Reshaping an antibody Fv against glycine cleavage system H protein

The target is glycine cleavage system H protein from Saccharomycetales: MFTRSFFKLTTSTTTTTIPKNRINFINLIRLQSTFKLNNNSIVSNYSKSPILKFTNEHEWISIHPDGTGFIGITNYASDALGDATFIELPIQQIGEEIKNGETISSVESVKSASDIYSPVDGKIIEVNEKLDDSPDLINSDPMGDGWIVKIKIDNNDPTLNDLMDVDSYKTFVENSDH

The starting Fv is: VH: EVQLVESGGGLVQPKGSLKLSCAASGFTFINYAMNWVRQAPGKGLEWVARIDNKRRSYVTYYADSVKDRFTISRDDSQSMLYLQMNNLKTEDTAMYYCVRGYKFYWGQGTSVTVSS VL: DIQMTQSPASLSASVGETVTITCRASGNIEGFLAWFQQKQGKSPQLLVYNADTLEDGVPSRFSGSGSGTQYSLKINSLQPEDFGSYYCQHLQGKSYTFGGGTKLEIK

The predicted pose of the binder on its target:
């Protein structure tokens, strides 16, 4: 319910004031990076063989061979949210088990707020403390240094195959913009 | 950087009361549990009390040695942590540290002496 | 409640030696353990968290290791500034339990 309201609200908010004939150079730049990890980030450099998966709530998870997952929100969700001013980090949940679909964090902007849900079952092992002072990393590098949570997972969990790969997420986003 | 500055310590007689304060900066205070830890002269570290963050409903925890005499509280709007100490005993004499939960960054401490 | 047993309680060593301090938990703490250094008259300072992760600015001669119930802090090539007290701490749970401490003294 909250996530549905978030996207409907942010979509309605973002459609105002855009000139109909203007070339949007910001959108052209973002097309190349919307669905990929930032290659110069801690997340991309954590291992050589990350597996990137997505949810229909616009979370991403980067899964690494040692069972570490990094979680954040996509460029699409970041754009819909607007400029982040505050993030609730799950500091006290570090060391605790969390279930797929449970709230791990929430992000606020001047426009709206959004809950962020875990894409997987696992154990929270670390949070991105840089977001305490620099919540704008959610906007400037959402799929890189704007990561939110590290989680320890079972790489052999068959439910990981229920998450969208990049191509499925692209299709999901394109159908949603209709 | 994380900074924690304690104040309010001093000399007090047994059965007296004292309130300690801790001013926090350099991190988003509302996200963290906060603690008081004490160290009697020449002794080890003893955890005293914890207060959880807002997401965990500000639940409080106390060491058995201080339960019912000490009250931990916080003011998130001011980034302040407090310890109300009542019915003080000589064994409460210690340096009291404000300690951030997670990674456990420490203040410099405030000294409490309880002497008859 | 998890009890932390730290050993040795005191240790004498010379500059340049390598020393190891151990901490045993009464139950599995899953690597959620920190090590602190306290110099005389100062507050404790974080050295290592999550058993083996070195805090920023801590010299690489410090290292932590362990899993389950057994953990250690190793200090290679002791320097004069390394003498003081060392404490381990369990990083999760309702109460935060410290080891009894190890006083590291110059021989």
């Amino acid at each position: 319910m909250f996530t549905r309201s978030f996207f409907k609200l942010t979509t309605s908010t973002t459609t105002t004031t855009i000139p109909k004939n203007r070339i949007n150079f910001i959108n052209l730049i973002r097309l190349q990076s919307t669905f990929k990890l930032n290659n110069n980030s801690i997340v991309s450099n954590y291992s050589k063989s990350p597996i990137l998966k997505f949810t229909n709530e616009h979370e991403w998870i980067s899964i690494h061979p040692d069972g570490t997952g990094f979680i954040g929100i996509t460029n699409y969700a970041s754009d819909a949210l607007g400029d982040a001013t505050f993030i609730e980090l799950p500091i006290q949940q570090i060391g605790e088990e969390i279930k797929n679909g449970e709230t791990i964090s929430s992000v606020e902007s001047v426009k709206s707020a959004s809950d962020i849900y875990s894409p997987v079952d696992g154990k929270i092992i670390e949070v991105n403390e840089k977001l305490d002072d620099s919540p704008d990393l959610i906007n400037s590098d959402p799929m890189g240094d704007g990561w939110i949570v590290k989680i320890k997972i079972d790489n052999n969990d068959p439910t990981l195959n229920d998450l969208m790969d990049v191509d499925s997420y692209k299709t999901f986003v394109e159908n949603s913009d209709h | 950087e994380v900074q924690l500055v304690e104040s309010g310590g001093g000399l007090v007689q047994p059965k007296g009361s004292l309130k300690l304060s801790c001013a926090a900066s350099g991190f988003t205070f509302i996200n963290y549990a906060m603690n008081w830890v004490r160290q009697a002269p020449g002794k080890g570290l003893e955890w005293v009390a914890r207060i959880d963050n807002k997401r965990r409903s500000y639940v409080t925890y106390y060491a058995d040695s201080v339960k019912d005499r000490f009250t931990i509280s916080r003011d998130d709007s001011q980034s302040m942590l407090y310890l109300q100490m009542n019915n003080l005993k000589t064994e409460d004499t210690a340096m009291y540290y404000c300690v951030r939960g997670y990674k456990f960054y420490w203040g410099q401490g405030t000294s409490v002496t309880v002497s008859s | 409640d998890i009890q932390m047993t730290q050993s040795p309680a005191s240790l004498s060593a010379s500059v340049g030696e390598t020393v190891t301090i151990t901490c045993r938990a009464s139950g599995n703490i899953e690597g959620f353990l920190a090590w602190f250094q306290q110099k005389q008259g100062k507050s404790p300072q974080l050295l290592v968290y999550n058993a083996d992760t070195l805090e920023d600015g801590v010299p690489s001669r410090f290292s932590g290791s362990g899993s389950g119930t057994q953990y250690s802090l190793k200090i290679n090539s002791l320097q004069p500034e390394d003498f003081g007290s060392y404490y381990c701490q369990h990083l999760q749970g309702k109460s935060y339990t410290f080891g009894g401490g190890t006083k590291l003294e110059i021989k």

The site spans two stretches of the target, Phe86 to Glu96 and Lys123 to Asp133, where hydrophobic side chains lie among glutamines and acidic residues. Binder residues carry the prefix H: (heavy chain) or L: (light chain), and target residues have none. Numbering is sequential along each chain. All structures and outcomes are computed, so they describe predicted interface quality and rest on no experiment. Each mutant is made from the current lead, initially the starting Fv, and compared with it.

The first mutant, H:N31Q in CDR-H1, is predicted to be beneficial. The asparagine hydrogen-bonds to the backbone of Ile87. Glutamine keeps that bond, reaches the Leu89 backbone and Asp132, and rests against Phe86. Its extra methylene probably lets the amide bridge both stretches of the site, outweighing losses such as the salt bridge from H:Arg55 to Glu88. The swap is kept.

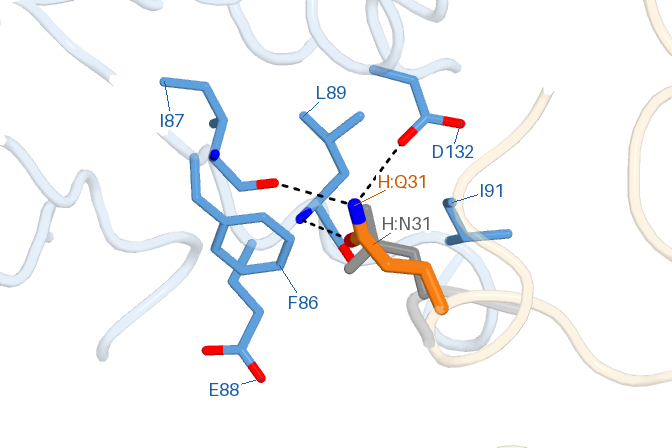
H:N31Q is shown near Phe86, Ile87, Leu89 and Asp132, with the old side chain gray, the new one orange and target residues blue. In every panel, a dashed line is a polar contact in that particular model; a bond that most other predictions lack is treated as absent in the text.

H:T28H + L:Y49F ranks better. In CDR-H1, histidine retains threonine's hydrogen bonds to Asp132, adds a bond to that residue's backbone, and lies against both Phe86 and Asp132. An imidazole suits such a mixed aromatic and acidic surface. In the light framework, removing the tyrosine hydroxyl turns a hydrogen bond with Glu126 into simple packing, while H:Lys103 shifts its salt bridge from Glu129 to Glu126. The swaps share the credit, and both enter the current lead.

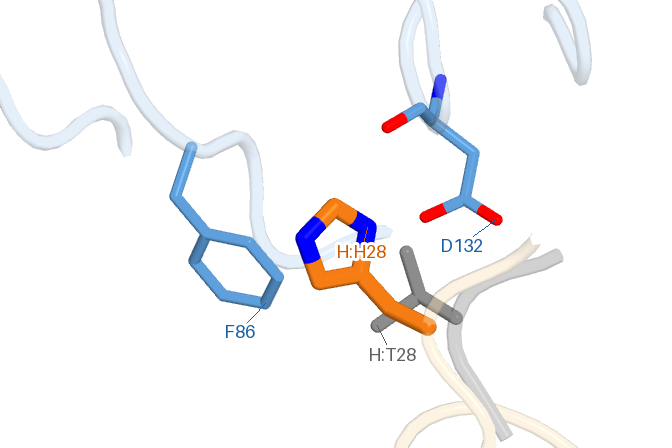
H:T28H is shown beside Phe86 and Asp132.

H:H28Y + H:Y32I + H:D52A + L:Q92Y is predicted to be strongly deleterious. In the current lead, H:His28 and H:Tyr32 hydrogen-bond to Asp132, H:Asp52 to Gln92, and L:Gln92 to the Gly95 backbone. The mutant cannot be placed reliably, so its contacts are unknown. Disturbing polar anchors in three loops at once is a plausible cause.

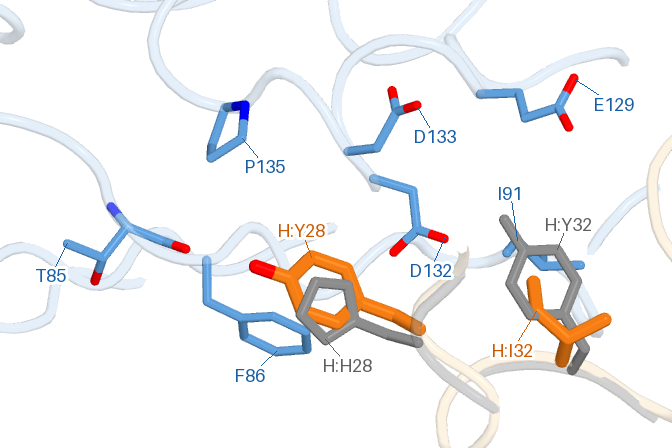
H:H28Y + H:Y32I is laid onto the current lead's pose near Phe86, Ile91 and Asp132.

H:D52E, in CDR-H2, ranks worse. Aspartate sits against Gln92 and hydrogen-bonds to it, whereas glutamate only grazes it. The neighboring H:Asn53 also loses its backbone bond to Gln92. Since the charge is unchanged, the longer side chain probably fits this spot poorly.

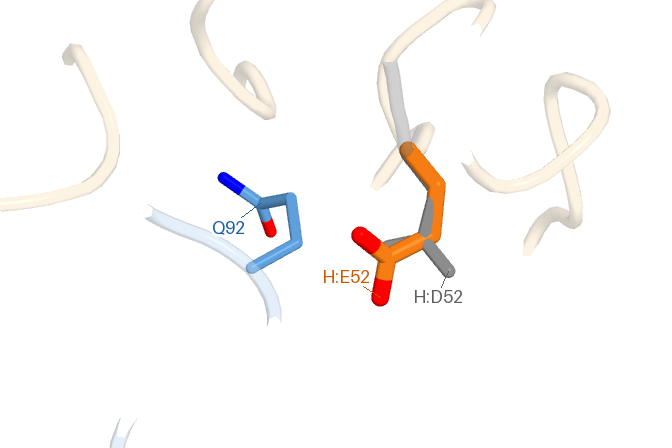
H:D52E is shown with target Gln92.

H:D52S + H:Y102T ranks far worse. No dependable pose emerges, leaving only the old contacts as a guide. In CDR-H3, H:Tyr102 covers Ile91, Ile94, Val127 and Glu129 and bonds to the Val127 backbone. Threonine is probably too small to span that patch, although the change beside Gln92 may matter as much.

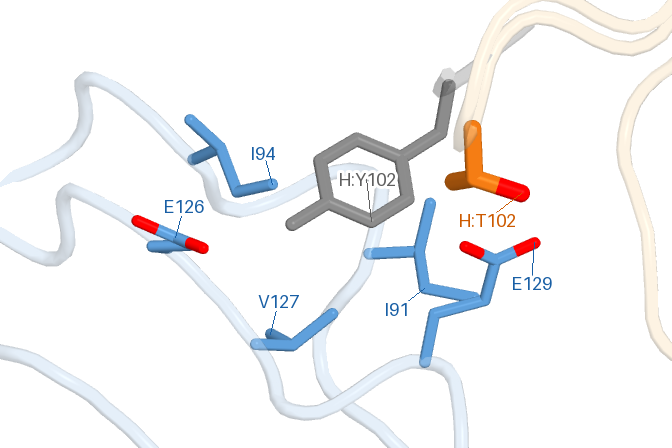
H:Y102T is overlaid on the current lead's pose among Ile91, Ile94, Val127 and Glu129.

The CDR-H3 mutant H:G101L + H:K103S is predicted to be strongly deleterious. The glycine lies just within reach of Ile91, and the lysine pairs with Glu126 while leaning on Glu129. Leucine may crowd the loop, and serine removes a positive charge facing acidic residues. With the mutant's placement uncertain, both explanations remain inferences.

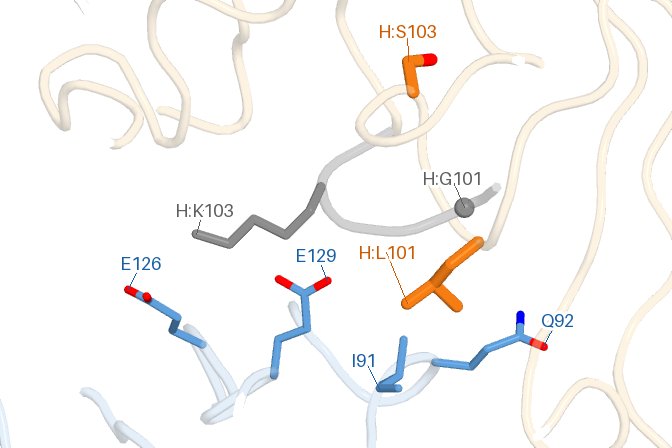
H:G101L + H:K103S is laid onto the current lead's pose near Ile91, Glu126 and Glu129.

H:A33G + H:R55N + L:N50Y + L:L91Y is predicted to be beneficial. Where H:Ala33 presses on Gln92, glycine offers a backbone hydrogen bond, perhaps because losing the methyl allows a closer approach. H:Asn55 holds Glu88 by a hydrogen bond in place of a salt bridge. In CDR-L2, L:Tyr50 trades a bond to the Ile125 backbone for packing against that residue, and in CDR-L3, L:Tyr91 brushes Ile94. H:Lys103 returns its salt bridge to Glu129. No single swap can be credited, and all four are carried forward.

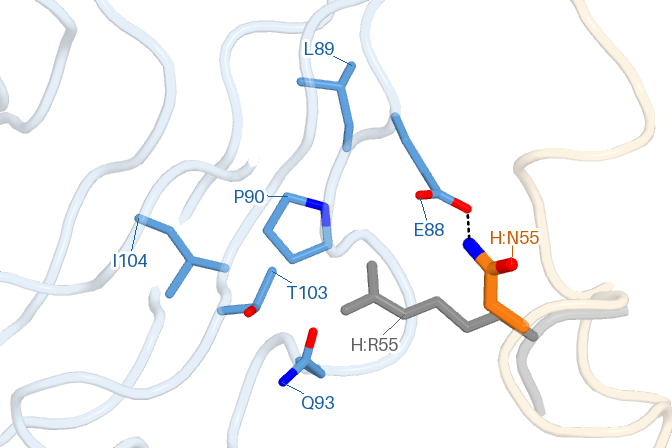
H:R55N is shown near Glu88, Gln93 and Thr103.

H:Q31R + H:Y32P + H:N53G + H:R100Y ranks far worse. H:Arg31 touches Phe86 and Glu88 and makes a backbone bond to Gln92, but gives up glutamine's bonds to Ile87, Leu89 and Asp132. Proline loses the tyrosine's hold on Ile91 and Asp132, H:Gly53 scarcely meets Gln92, and H:Tyr100 cannot form the salt bridge to Glu129. Even the unchanged H:His28 loses its bonds to Asp132, suggesting that collapse of this network is part of the cost.

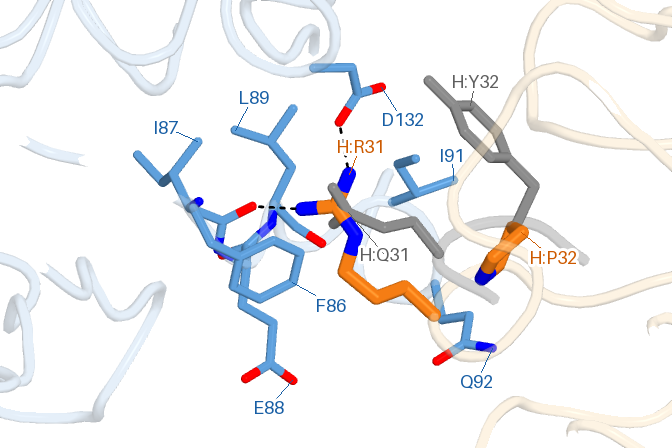
H:Q31R + H:Y32P is shown with Phe86, Glu88, Ile91, Gln92 and Asp132.

H:F27I + H:D52P + H:R100L + H:K103R is predicted to be strongly deleterious. H:Ile27, like the phenylalanine, is marginal to the interface. Proline still touches Gln92 but makes no hydrogen bond, and H:Gly33 and H:Arg56 lose theirs to that residue too. H:Leu100 abandons Glu129. H:Arg103 pairs with both Glu126 and Glu129, which apparently cannot offset these losses.

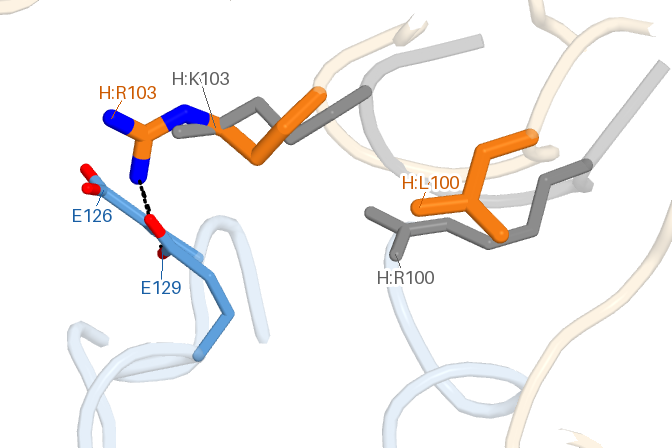
H:R100L + H:K103R is shown beside Glu126 and Glu129.

H:H28T + H:Q31N + H:G33A + L:Y50N restores four starting residues and ranks far worse. H:Thr28 keeps only its contact with Phe86, and H:Asn31 only its bond to Asp132. L:Asn50 exchanges packing on Ile125 for a bond to its backbone. H:Ala33 retains the backbone bond to Gln92, so that bond does not require glycine. The thinner CDR-H1 contacts probably account for some of the decline.

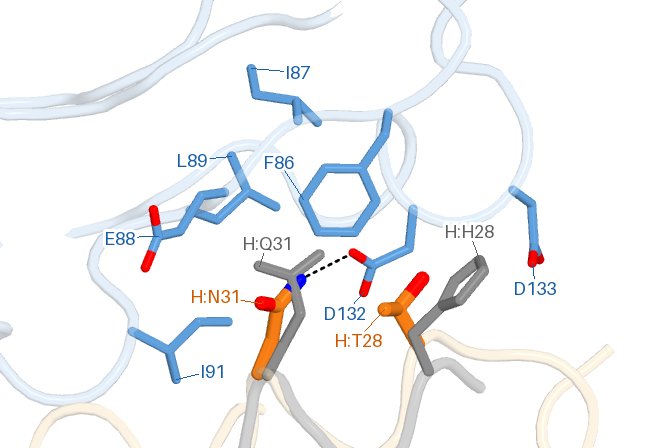
H:H28T + H:Q31N is shown with Phe86, Ile87, Leu89 and Asp132.

H:I30R + L:I29L is predicted to be neutral. H:Arg30 gains contact with Phe86, while neither L:Ile29 nor its leucine replacement steadily touches the target. H:His28 and H:Gln31 already cover Phe86, so more packing there may add little. The current lead stands.

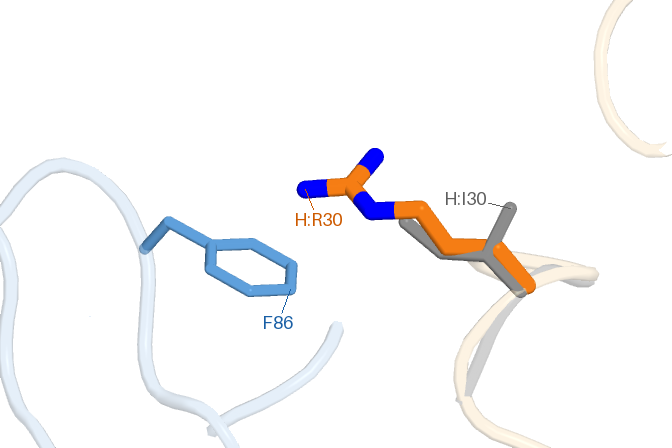
H:I30R is shown next to Phe86.

H:D52G + H:Y102L + H:K103Q + H:Y105N ranks far worse. It removes the carboxylate that engages Gln92, the aromatic ring over Ile91, Ile94 and Val127, and a charge paired with Glu129, along with a tyrosine that only skims Glu129. The modelled complex is too uncertain to show which loss matters most.

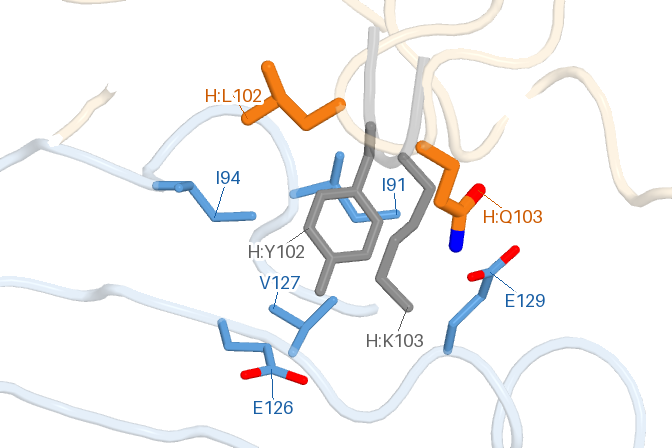
H:Y102L + H:K103Q is overlaid on the current lead's pose near Ile91, Ile94, Val127 and Glu129.

H:N55R + H:Y102W ranks about the same as the current lead. Arginine restores the salt bridge to Glu88. Tryptophan covers the same hydrophobic patch as tyrosine and extends to Glu126 and Glu129, but lacks the bond to the Val127 backbone. H:Asp52 also loses its bond to Gln92. Gains and losses may cancel, and neither swap is kept.

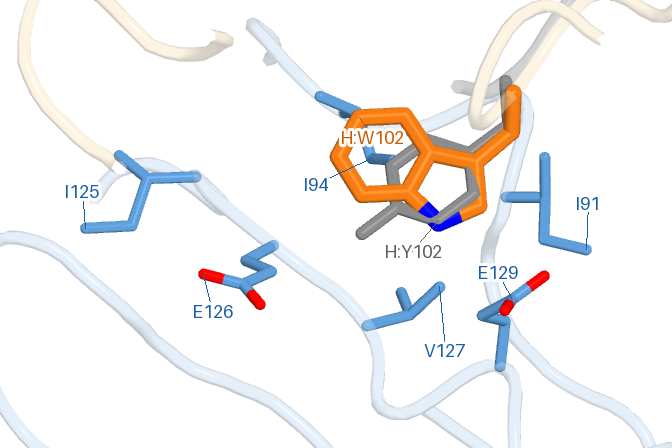
H:Y102W is shown among Ile91, Ile94, Glu126, Val127 and Glu129.

H:H28T + H:Q31N is predicted to be deleterious. Threonine merely rests against Asp132, and asparagine makes only glancing contacts, so neither position hydrogen-bonds to the target. The decline is smaller than when H:G33A + L:Y50N accompanies the same pair, which suggests that H:Gly33, L:Tyr50 or both contribute to the current lead.

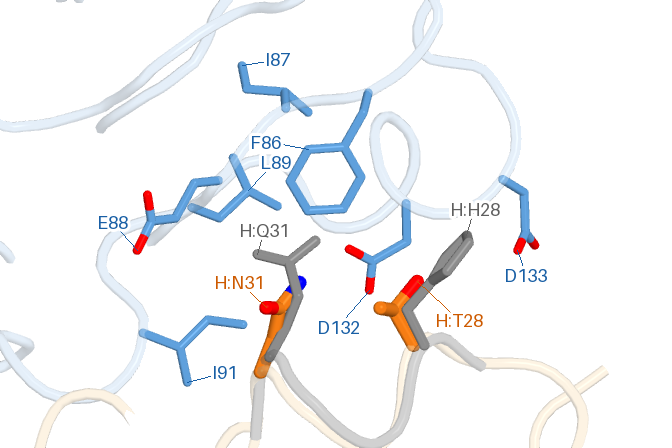
H:H28T + H:Q31N is shown near Phe86, Ile87, Ile91 and Asp132.

H:H28T + H:D52E + H:N55R + L:Y50N ranks worse. Threonine still bonds to Asp132 but lacks histidine's packing, and glutamate touches Gln92 without bonding to it. H:Arg55 regains its salt bridge to Glu88, and L:Asn50 again replaces packing on Ile125 with a bond to its backbone. The result agrees with that of H:D52E alone, though the other swaps' shares cannot be separated.

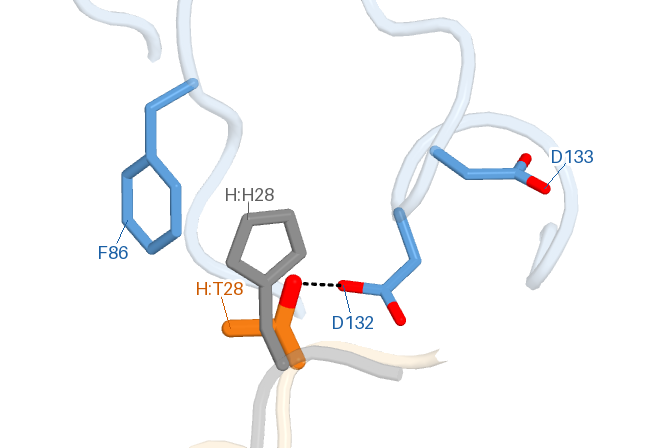
H:H28T is shown beside Phe86, Asp132 and Asp133.

The best design overall is the lead established by the seventh mutant. It carries H:T28H + H:N31Q + H:A33G + H:R55N + L:Y49F + L:N50Y + L:L91Y, ranks far better than the starting Fv, and has a confidently predicted interface.

Its sequence is: VH: EVQLVESGGGLVQPKGSLKLSCAASGFHFIQYGMNWVRQAPGKGLEWVARIDNKNRSYVTYYADSVKDRFTISRDDSQSMLYLQMNNLKTEDTAMYYCVRGYKFYWGQGTSVTVSS VL: DIQMTQSPASLSASVGETVTITCRASGNIEGFLAWFQQKQGKSPQLLVFYADTLEDGVPSRFSGSGSGTQYSLKINSLQPEDFGSYYCQHYQGKSYTFGGGTKLEIK

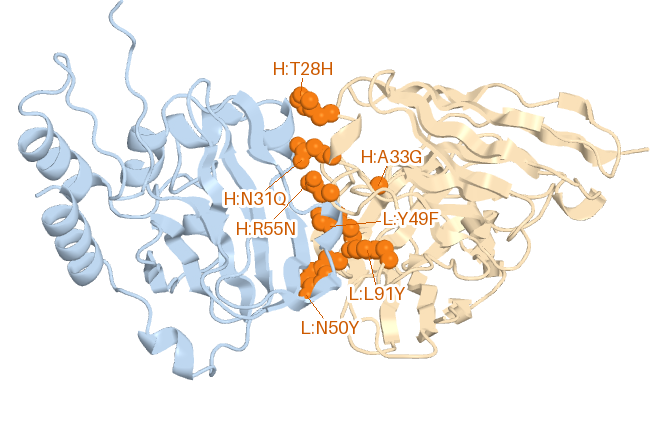
The final complex is shown with the target pale blue, the binder pale orange and side chains that differ from the start as orange spheres.

Against this target, the predictions favor a CDR-H1 that combines packing with hydrogen bonding around Phe86 and Asp132. H:Gln31, an amide long enough to reach both stretches of the site, has the clearest support, with H:His28 and H:Tyr32 completing the network. Around Gln92 they favor the short carboxylate of H:Asp52, accompanied by H:Gly33, H:Asn53 and H:Arg56. The patch of Ile91, Ile94 and Val127 suits a large aromatic such as H:Tyr102, with tryptophan apparently tolerated. The best design also sets the positive charges of H:Arg100 and H:Lys103 against Glu129, and the rings of L:Phe32, L:Phe49 and L:Tyr50 around Ile125 and Glu126.

The predictions disfavor lengthening H:Asp52 or shortening H:Gln31. On the weaker evidence of combined swaps, they also disfavor other replacements of H:Asp52, nonaromatic substitutes for H:Tyr32 or H:Tyr102, bulk at H:Gly101, and loss of the positive charges in CDR-H3.